User: A lysine on a loop of the target, a TRASH domain-containing protein from Verrucomicrobiota, sits among the charged side chains of an antibody Fv.

Target: MKNTLLIIAIALLLGCNSTNLTNAKAYPLKTCIVSDNDLNSMGKPVVIMHEGQQIKFCCKPCIKKFKKDPAKYLVKLEE

Starting Fv: VH: QVQLVQSGAEVKKPGASVKVSCKASGYTFTVYYMHWVRQAPGQGLEWMGYIDGDDGDTEYNQKFKDRVTMTRDTSTSTVYMELSSLRSEDTAVYYCARRSLREDGLAYWGQGTLVTVSS VL: DVVMTQSPLSLPVTLGQPASISCRSSQSLDDYDGDSILHWFQQRPGQSPRRLIYKVSNRDSGVPDRFSGSGSGTDFTLKISRVEAEDVGVYYCSQSLFYPITFGGGTKVEIK

This is the structural model for those sequences.
Amino acid sequence: MKNTLLIIAIALLLGCNSTNLTNAKAYPLKTCIVSDNDLNSMGKPVVIMHEGQQIKFCCKPCIKKFKKDPAKYLVKLEE
Amino acid sequence: QVQLVQSGAEVKKPGASVKVSCKASGYTFTVYYMHWVRQAPGQGLEWMGYIDGDDGDTEYNQKFKDRVTMTRDTSTSTVYMELSSLRSEDTAVYYCARRSLREDGLAYWGQGTLVTVSS
Amino acid sequence: DVVMTQSPLSLPVTLGQPASISCRSSQSLDDYDGDSILHWFQQRPGQSPRRLIYKVSNRDSGVPDRFSGSGSGTDFTLKISRVEAEDVGVYYCSQSLFYPITFGGGTKVEIK
């Protein structure tokens, strides 16, 4: 039973647990993928999806830098 | 595996400059920040700033902003911290350090470089 | 800047007895995920600082289980359940949520 609509409806009825509602891999670092800063150092982290992987940034300018060469930064996930 | 190896001790006169090096190994140098922290004799730890190994962008503690310059050489995986207009109160052990990305916090430290400023 | 205040500054302890070190921050160290970005370092005489505990209560690899950390928000504690001779040194709390990264003034643990 892997109906996305059903999962969303259940989460709304149950007060929204912090479970993943997609099949995306969670972001494992406490720091921005680009800047090494703590994710909350500049307010709410920015989140994008990259090939099924959540990627988090401390700020918007880091997104452009990541998208120019994702493989460069993805090595940090293997630490 | 991560190793940070610093240059040797220095003795300087007031008004001079010092440049301390930190050679990194065991990780992809160009995608991490390197931090500098100093410790005066018998005193606590004081963060000086960081340099981005990728593009050389820096952030300095305001206390040192006018006197500190950090640079890096990607071909040798080495960062440098230069402190100018030295005073006797700049006598300290200077450390390079790197953050651990999964845990946060400065997990990897160089062995330290004693800089002595005396007339 | 986030001010980190440690107490006591000096802590003479009898071997085998417990030790407790307090750290307070001038503002909350809680991040958006609800973690407190507070760490503890040990500096033995003549050595570089060593991270003992990260994010309040997580021991680094190789750190004995007699070390434990607790707290949240602005009030944190490091405990050593049974002090050993090798525990002599200075202990620092530190926050790395905000720049500048700041440290407490240190607590010197020594055997009396």
């Amino acid at each position: 039973m892997k109906n996305t609509l059903l999962i969303i409806a259940i989460a709304l009825l149950l007060g929204c647990n912090s479970t993943n509602l997609t099949n995306a891999k969670a972001y494992p670092l406490k720091t921005c993928i680009v800047s090494d800063n703590d994710l909350n150092s500049m307010g709410k982290p920015v989140v994008i999806m990259h090939e099924g992987q959540q990627i988090k940034f401390c700020c918007k300018p880091c997104i452009k830098k990541f998208k120019k060469d994702p493989a460069k930064y993805l090595v940090k996930l293997e630490e | 595996q991560v190793q940070l190896v610093q240059s040797g001790a220095e003795v300087k006169k007031p008004g001079a400059s010092v440049k301390v090096s930190c050679k990194a190994s065991g990780y992809t140098f160009t995608v991490y920040y390197m931090h500098w922290v100093r410790q005066a004799p018998g005193q606590g730890l004081e963060w000086m700033g960081y340099i981005d190994g990728d593009d050389g962008d820096t952030e300095y503690n305001q206390k040192f902003k006018d006197r500190v310059t950090m640079t890096r050489d990607t071909s040798t995986s080495t960062v440098y911290m230069e402190l100018s207009s030295l005073r006797s109160e700049d006598t300290a052990v200077y450390y390079c350090a790197r953050r651990s990305l999964r845990e946060d916090g400065l997990a990897y430290w160089g062995q330290g470089t004693l800089v002595t400023v005396s007339s | 800047d986030v001010v980190m205040t440690q107490s006591p500054l000096s802590l003479p302890v009898t071997l085998g007895q417990p030790a407790s070190i307090s750290c307070r921050s001038s503002q909350s160290l809680d991040d958006y995920d609800g973690d407190s970005i507070l760490h503890w370092f040990q500096q033995r005489p003549g050595q570089s600082p060593r991270r003992l505990i990260y994010k309040v209560s997580n021991r680094d690899s190789g750190v004995p289980d007699r070390f434990s950390g607790s707290g949240s928000g602005t009030d944190f504690t490091l405990k050593i359940s049974r002090v050993e001779a090798e525990d002599v040194g200075v202990y620092y709390c530190s926050q790395s949520l905000f720049y500048p990264i700041t440290f407490g003034g240190g607590t010197k643990v020594e055997i009396k």

How should I read this interface?

Expert: That lysine is Lys30. Target residues have no prefix, while H: and L: mark the antibody's heavy and light chains, each numbered sequentially. Every structure and change in binding here is computed, not measured. Each trial is compared with the working design, the best so far.

User: H:Asp55 in CDR-H2 forms a salt bridge with Lys65. H:Arg102 in CDR-H3 rests on Pro28 and hydrogen-bonds to the Leu77 and Glu79 backbones. Would H:D55H + H:R102S strengthen binding?

Expert: No, it is predicted to weaken, so the starting design stays. H:His55 finds no lasting partner, and H:Ser102 only grazes the target. Lost charge and lost reach may both contribute.

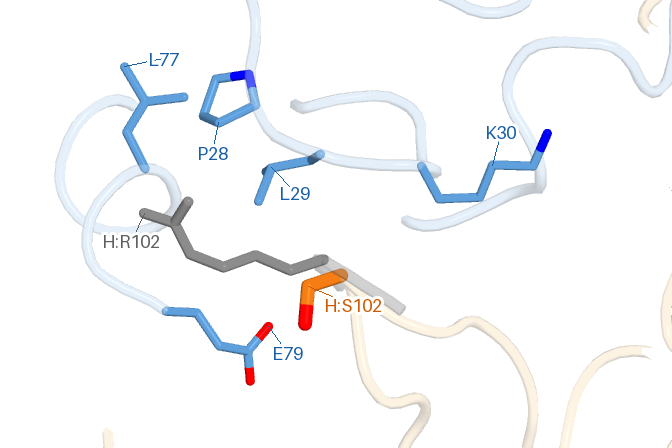
H:R102S near Pro28, Leu77 and Glu79, with the old side chain gray, the new one orange and target residues blue. Each close-up shows one of several predicted models, with close polar atoms joined by dashes; some don't hold up in repeat predictions, and the text doesn't count them.

User: H:Asp52 pairs with Lys65. H:Leu101 lies against Leu29, Thr31, Asp36 and Lys76, its backbone bonded to Lys30 and Thr31. Does H:D52E + H:L101Q damage the interface?

Expert: No, predicted binding benefits, and both mutations enter the working design. H:Glu52 keeps the salt bridge. H:Gln101 keeps the Lys30 backbone bond and hydrogen-bonds to Thr31 and Lys76, while H:His35 and H:Arg99 gain bonds to Asp36. That polar network may explain the gain, though neither mutation is isolated.

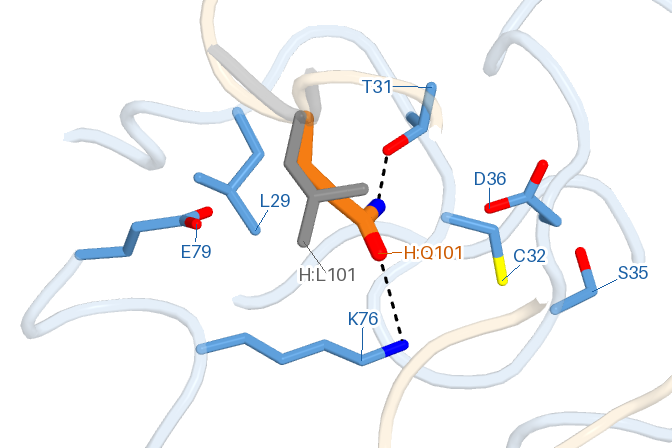
H:L101Q among Leu29, Thr31, Asp36 and Lys76.

User: H:Tyr32 in CDR-H1 leans on Lys76 and Glu79, hydrogen-bonding to the latter. Does H:Y32R reduce affinity?

Expert: No, computed affinity seems steady, and the tyrosine stays. Arginine still touches Lys76 and forms a salt bridge with Glu79. Losses elsewhere, including H:Val31's backbone bond to Lys76, may offset the new charge pair.

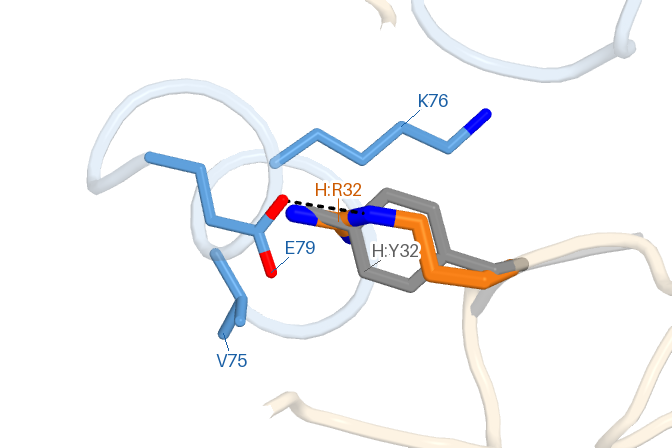
H:Y32R beside Lys76 and Glu79.

User: H:Glu52 pairs with Lys65, and L:Leu97 in CDR-L3 sits against Asp38 and Asn40. Does H:E52M + L:L97R improve complementarity?

Expert: No, modelled binding worsens sharply, and both are dropped. Methionine touches Tyr73 but cannot form a salt bridge. Arginine bonds to the Ser41 backbone instead of pairing with Asp38. Either departure from the old partners could be costly.

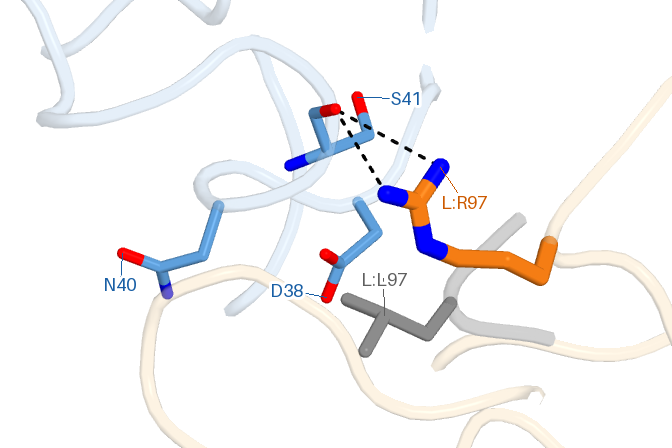
L:L97R near Asp38, Asn40 and Ser41.

User: H:Gln101 touches Leu29 and bonds to Lys30, Thr31 and Lys76. L:Asp35 in CDR-L1 pairs with Lys30. Would H:Q101K + L:D35S make binding stronger?

Expert: No, it is predicted to become far weaker, so neither is kept. The antibody cannot be placed reliably, leaving the new contacts unknown. Adding a positive charge and removing a negative one near target lysines is plausibly unfavorable.

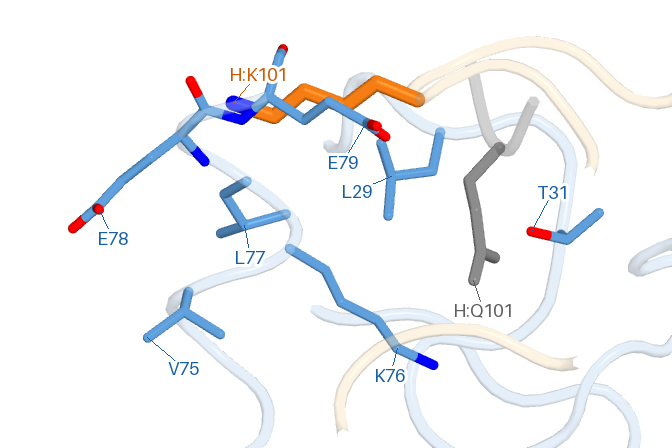
H:Q101K laid onto the earlier design's pose, near Leu29, Thr31 and Lys76.

User: Does L:L97A, which trims the leucine lying against Asp38 and Asn40, harm the interface?

Expert: Yes, binding likely suffers in the model, so leucine stays. Alanine only brushes Ser41, and H:His35 and H:Arg99 lose bonds to Asp36. A methyl group seems too small to cover this loop.

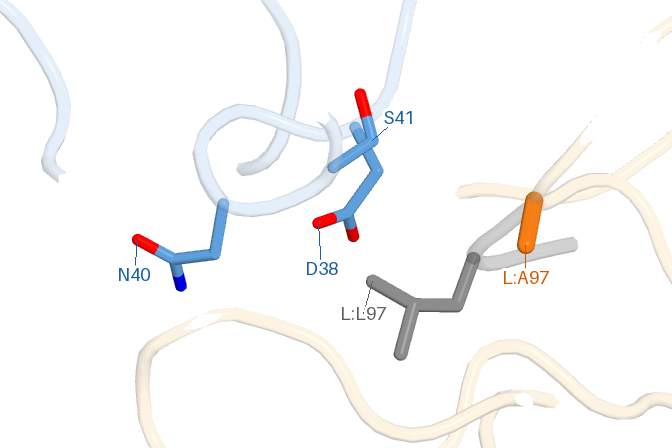
L:L97A near Asp38, Asn40 and Ser41.

User: H:Tyr32 contacts Lys76 and Glu79, and in the working design L:Asp33 pairs with Lys30. Does H:Y32R + L:D33L lower affinity?

Expert: Yes, predicted affinity falls steeply, and the pair is set aside. H:Arg32 bridges to Asp36 and Glu79 but sits near the like charge of Lys76. L:Leu33 touches Asn40 instead of Lys30. Since H:Y32R alone is neutral, losing the aspartate is the likelier cause, though the mutations may interact.

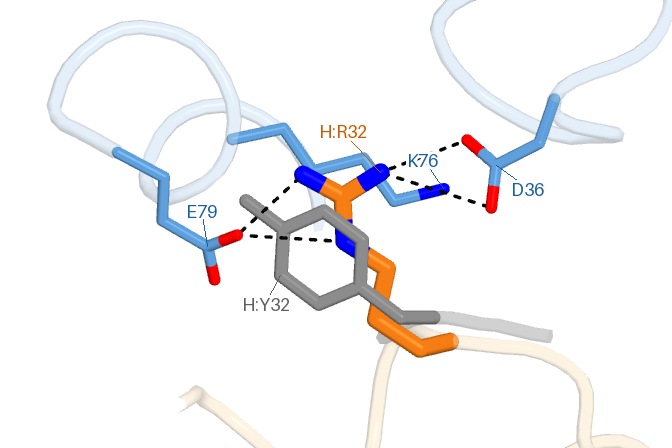
H:Y32R with Asp36, Lys76 and Glu79.

User: Does H:Y32A, removing the ring that meets Lys76 and Glu79, improve the fit?

Expert: No, computed binding worsens, and tyrosine remains. Alanine makes no lasting contact. With arginine tolerated, the position appears to need a side chain long and polar enough to engage both residues.

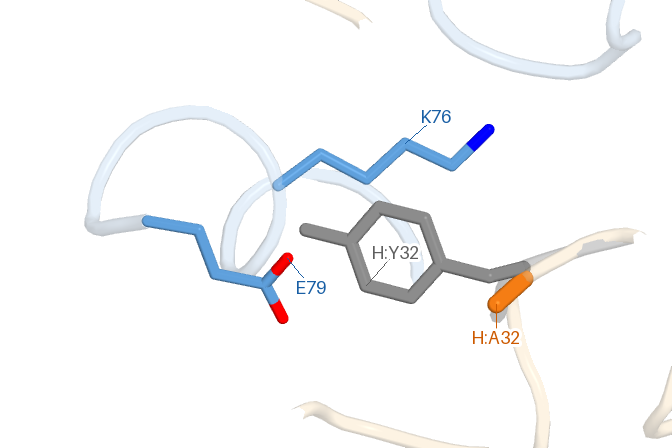
H:Y32A near Lys76 and Glu79.

User: L:Ile37 in CDR-L1 only skims Lys30 and Asp38. With L:I37Q, would binding get stronger?

Expert: No, it is expected to weaken, so isoleucine stays. Glutamine hydrogen-bonds to Asp38, but H:His35 and H:Arg99 lose their bonds to Asp36. The new bond may come at the expense of the neighboring network.

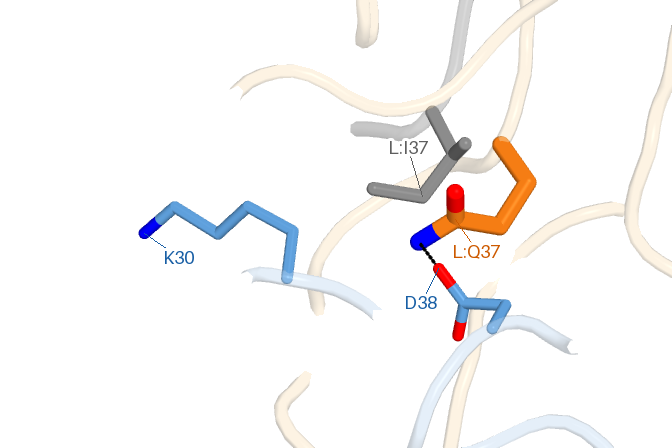
L:I37Q beside Lys30 and Asp38.

User: Does H:Q101K alone, replacing the glutamine bonded to Lys30, Thr31 and Lys76, damage the interface?

Expert: Yes, predicted binding suffers badly, and glutamine stays. No dependable bound arrangement emerges, so this mutation could by itself account for the loss seen with L:D35S. Repulsion from Lys76 is a possible reason.

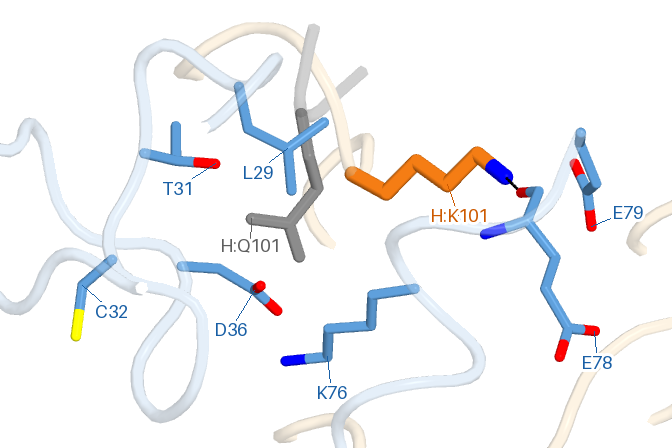
H:Q101K near Leu29, Thr31, Asp36 and Lys76.

User: H:Arg99 in CDR-H3 forms a salt bridge with Asp36 and hydrogen-bonds to its backbone. Does H:R99Y reduce affinity?

Expert: No, modelled affinity seems to increase, and it joins the working design. The ring lies against Thr31 and Asp36, while H:Thr28 gains hydrogen bonds to Glu79. These contacts may outweigh the lost salt bridge.

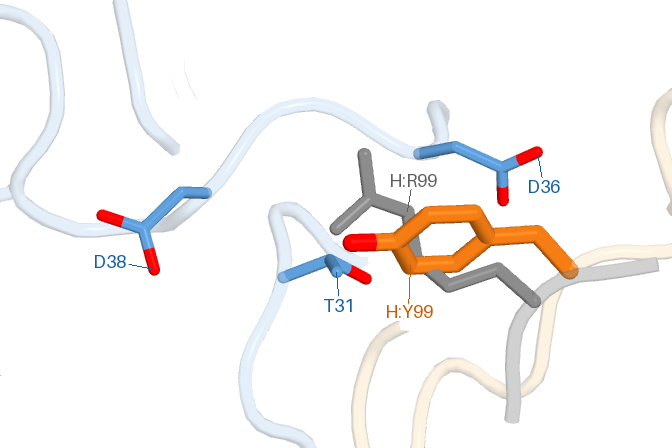
H:R99Y with Thr31, Asp36 and Asp38.

User: L:Leu97 now touches Asp38 and Ser41, while L:Tyr99 just brushes Asp36 and Asn37. Does L:L97E + L:Y99N improve complementarity?

Expert: No, predicted binding becomes much worse, and the working design stands. L:Asn99 hydrogen-bonds to Asn37, but L:Glu97 puts a negative charge beside Asp38. That repulsion is the natural suspect, though this trial cannot separate the mutations.

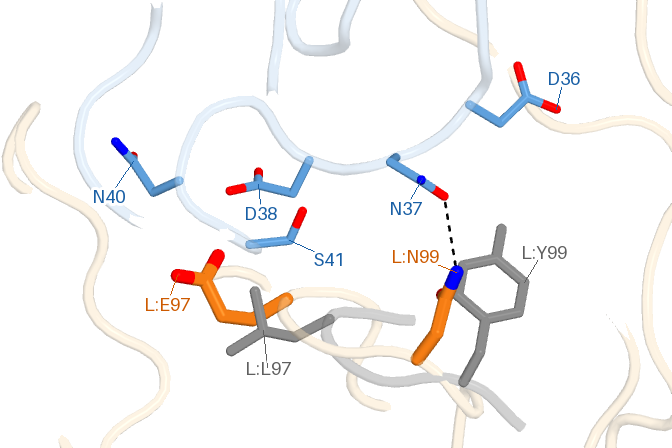
L:L97E + L:Y99N near Asp36, Asn37 and Asp38.

User: H:Thr30 has no lasting target contact, H:Tyr99 lies against Thr31 and Asp36, and L:Tyr99 skims Asp36 and Asn37. Would H:T30P + H:Y99R + L:Y99N strengthen binding?

Expert: Yes, it is predicted to get stronger, and all three enter the working design. H:Pro30 stays off the target, and the restored H:Arg99 bonds to the Asp36 backbone. L:Asn99 and H:Tyr50 both hydrogen-bond to Asn37, which may help, although no mutation earns sole credit. This also points toward L:Glu97 as the previous trial's problem.

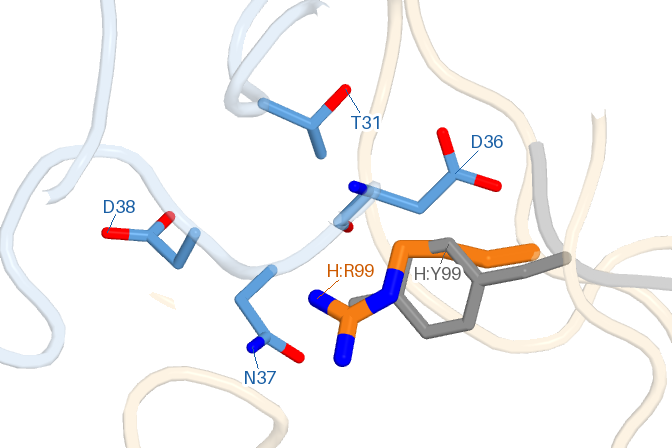
H:Y99R near Thr31, Asp36 and Asn37.

User: L:Leu97 again rests against Asp38 and Asn40. Does L:L97F hurt the interface?

Expert: Yes, computed binding likely suffers, so leucine is retained. Phenylalanine touches the same residues, but H:Tyr50 loses Asn37 and L:Tyr32 loses its backbone bond to Asn40. The bulkier ring may nudge its neighbors out of place.

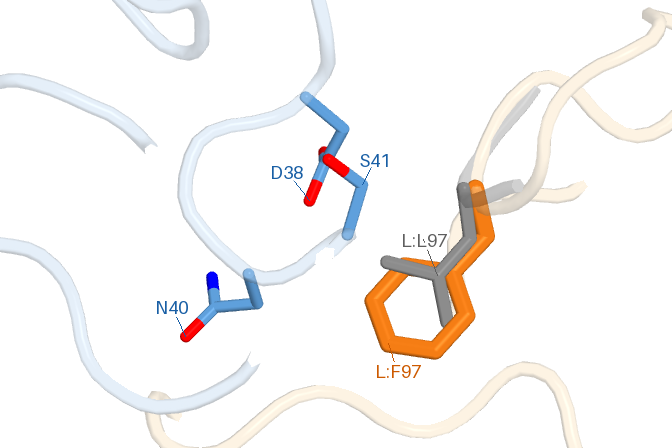
L:L97F against Asp38 and Asn40.

User: H:Gln101 now touches Leu29 and Asp36 and bonds to Thr31 and the Lys30 backbone. Does H:Q101L reduce affinity?

Expert: No, predicted affinity seems steady, and glutamine stays. Leucine keeps the Lys30 backbone bond, bonds to Thr31 and Glu79 through its own backbone, and also touches Lys76. Either neutral side chain appears to fit. That hints that H:D52E mattered in the earlier gain, though the surrounding sequence has since changed.

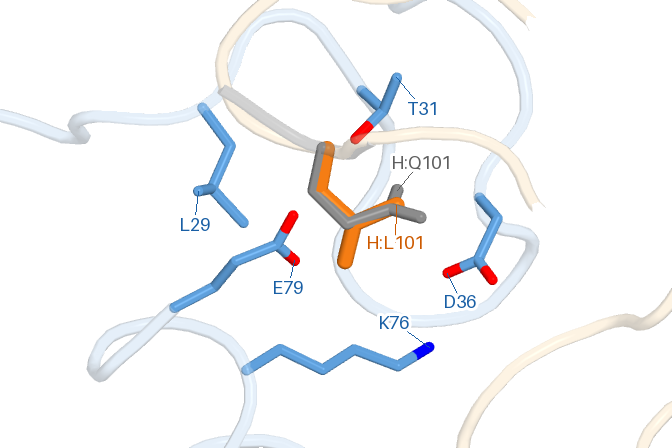
H:Q101L among Leu29, Thr31, Asp36, Lys76 and Glu79.

User: Which design is best overall?

Expert: The one carrying H:T30P + H:D52E + H:L101Q + L:Y99N. It is predicted to bind far better than the start, with a confidently modelled interface.

Final Fv: VH: QVQLVQSGAEVKKPGASVKVSCKASGYTFPVYYMHWVRQAPGQGLEWMGYIEGDDGDTEYNQKFKDRVTMTRDTSTSTVYMELSSLRSEDTAVYYCARRSQREDGLAYWGQGTLVTVSS VL: DVVMTQSPLSLPVTLGQPASISCRSSQSLDDYDGDSILHWFQQRPGQSPRRLIYKVSNRDSGVPDRFSGSGSGTDFTLKISRVEAEDVGVYYCSQSLFNPITFGGGTKVEIK

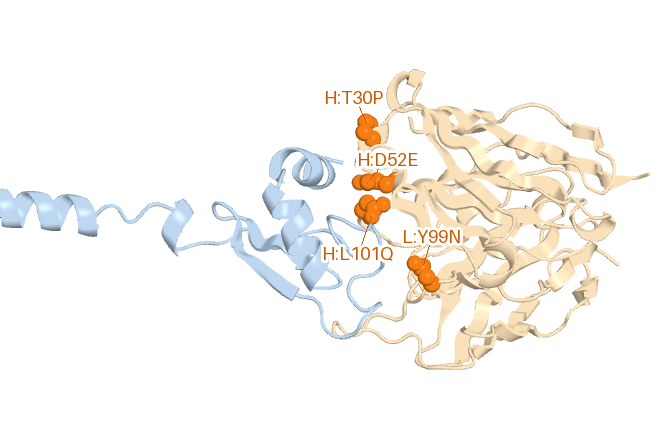
The final complex, with the target pale blue, the antibody pale orange and side chains that differ from the start as orange spheres.

User: What does this target want from a binder?

Expert: The predictions favor acidic side chains facing its lysines: L:Asp31, L:Asp33 and L:Asp35 around Lys30, and H:Glu52, H:Asp54 and H:Asp55 along the helical patch of Lys65 and Lys72. Every trial that neutralizes one of these fares worse, though always alongside another mutation.

They also favor neutral glutamine or leucine at H:101, with its backbone bonded to Lys30, and a long polar side chain, tyrosine or arginine, at H:32 for Lys76 and Glu79. H:Arg102 reaches the Leu77 and Glu79 backbones. Arginine or tyrosine at H:99 can meet Asp36, L:Asn99 offers Asn37 a hydrogen bond, and medium-sized, nonpolar leucine suits L:97 beside Asp38.

The predictions argue against lysine at H:101, alanine at H:32, glutamine at L:37, and a much smaller, bulkier or probably charged residue at L:97.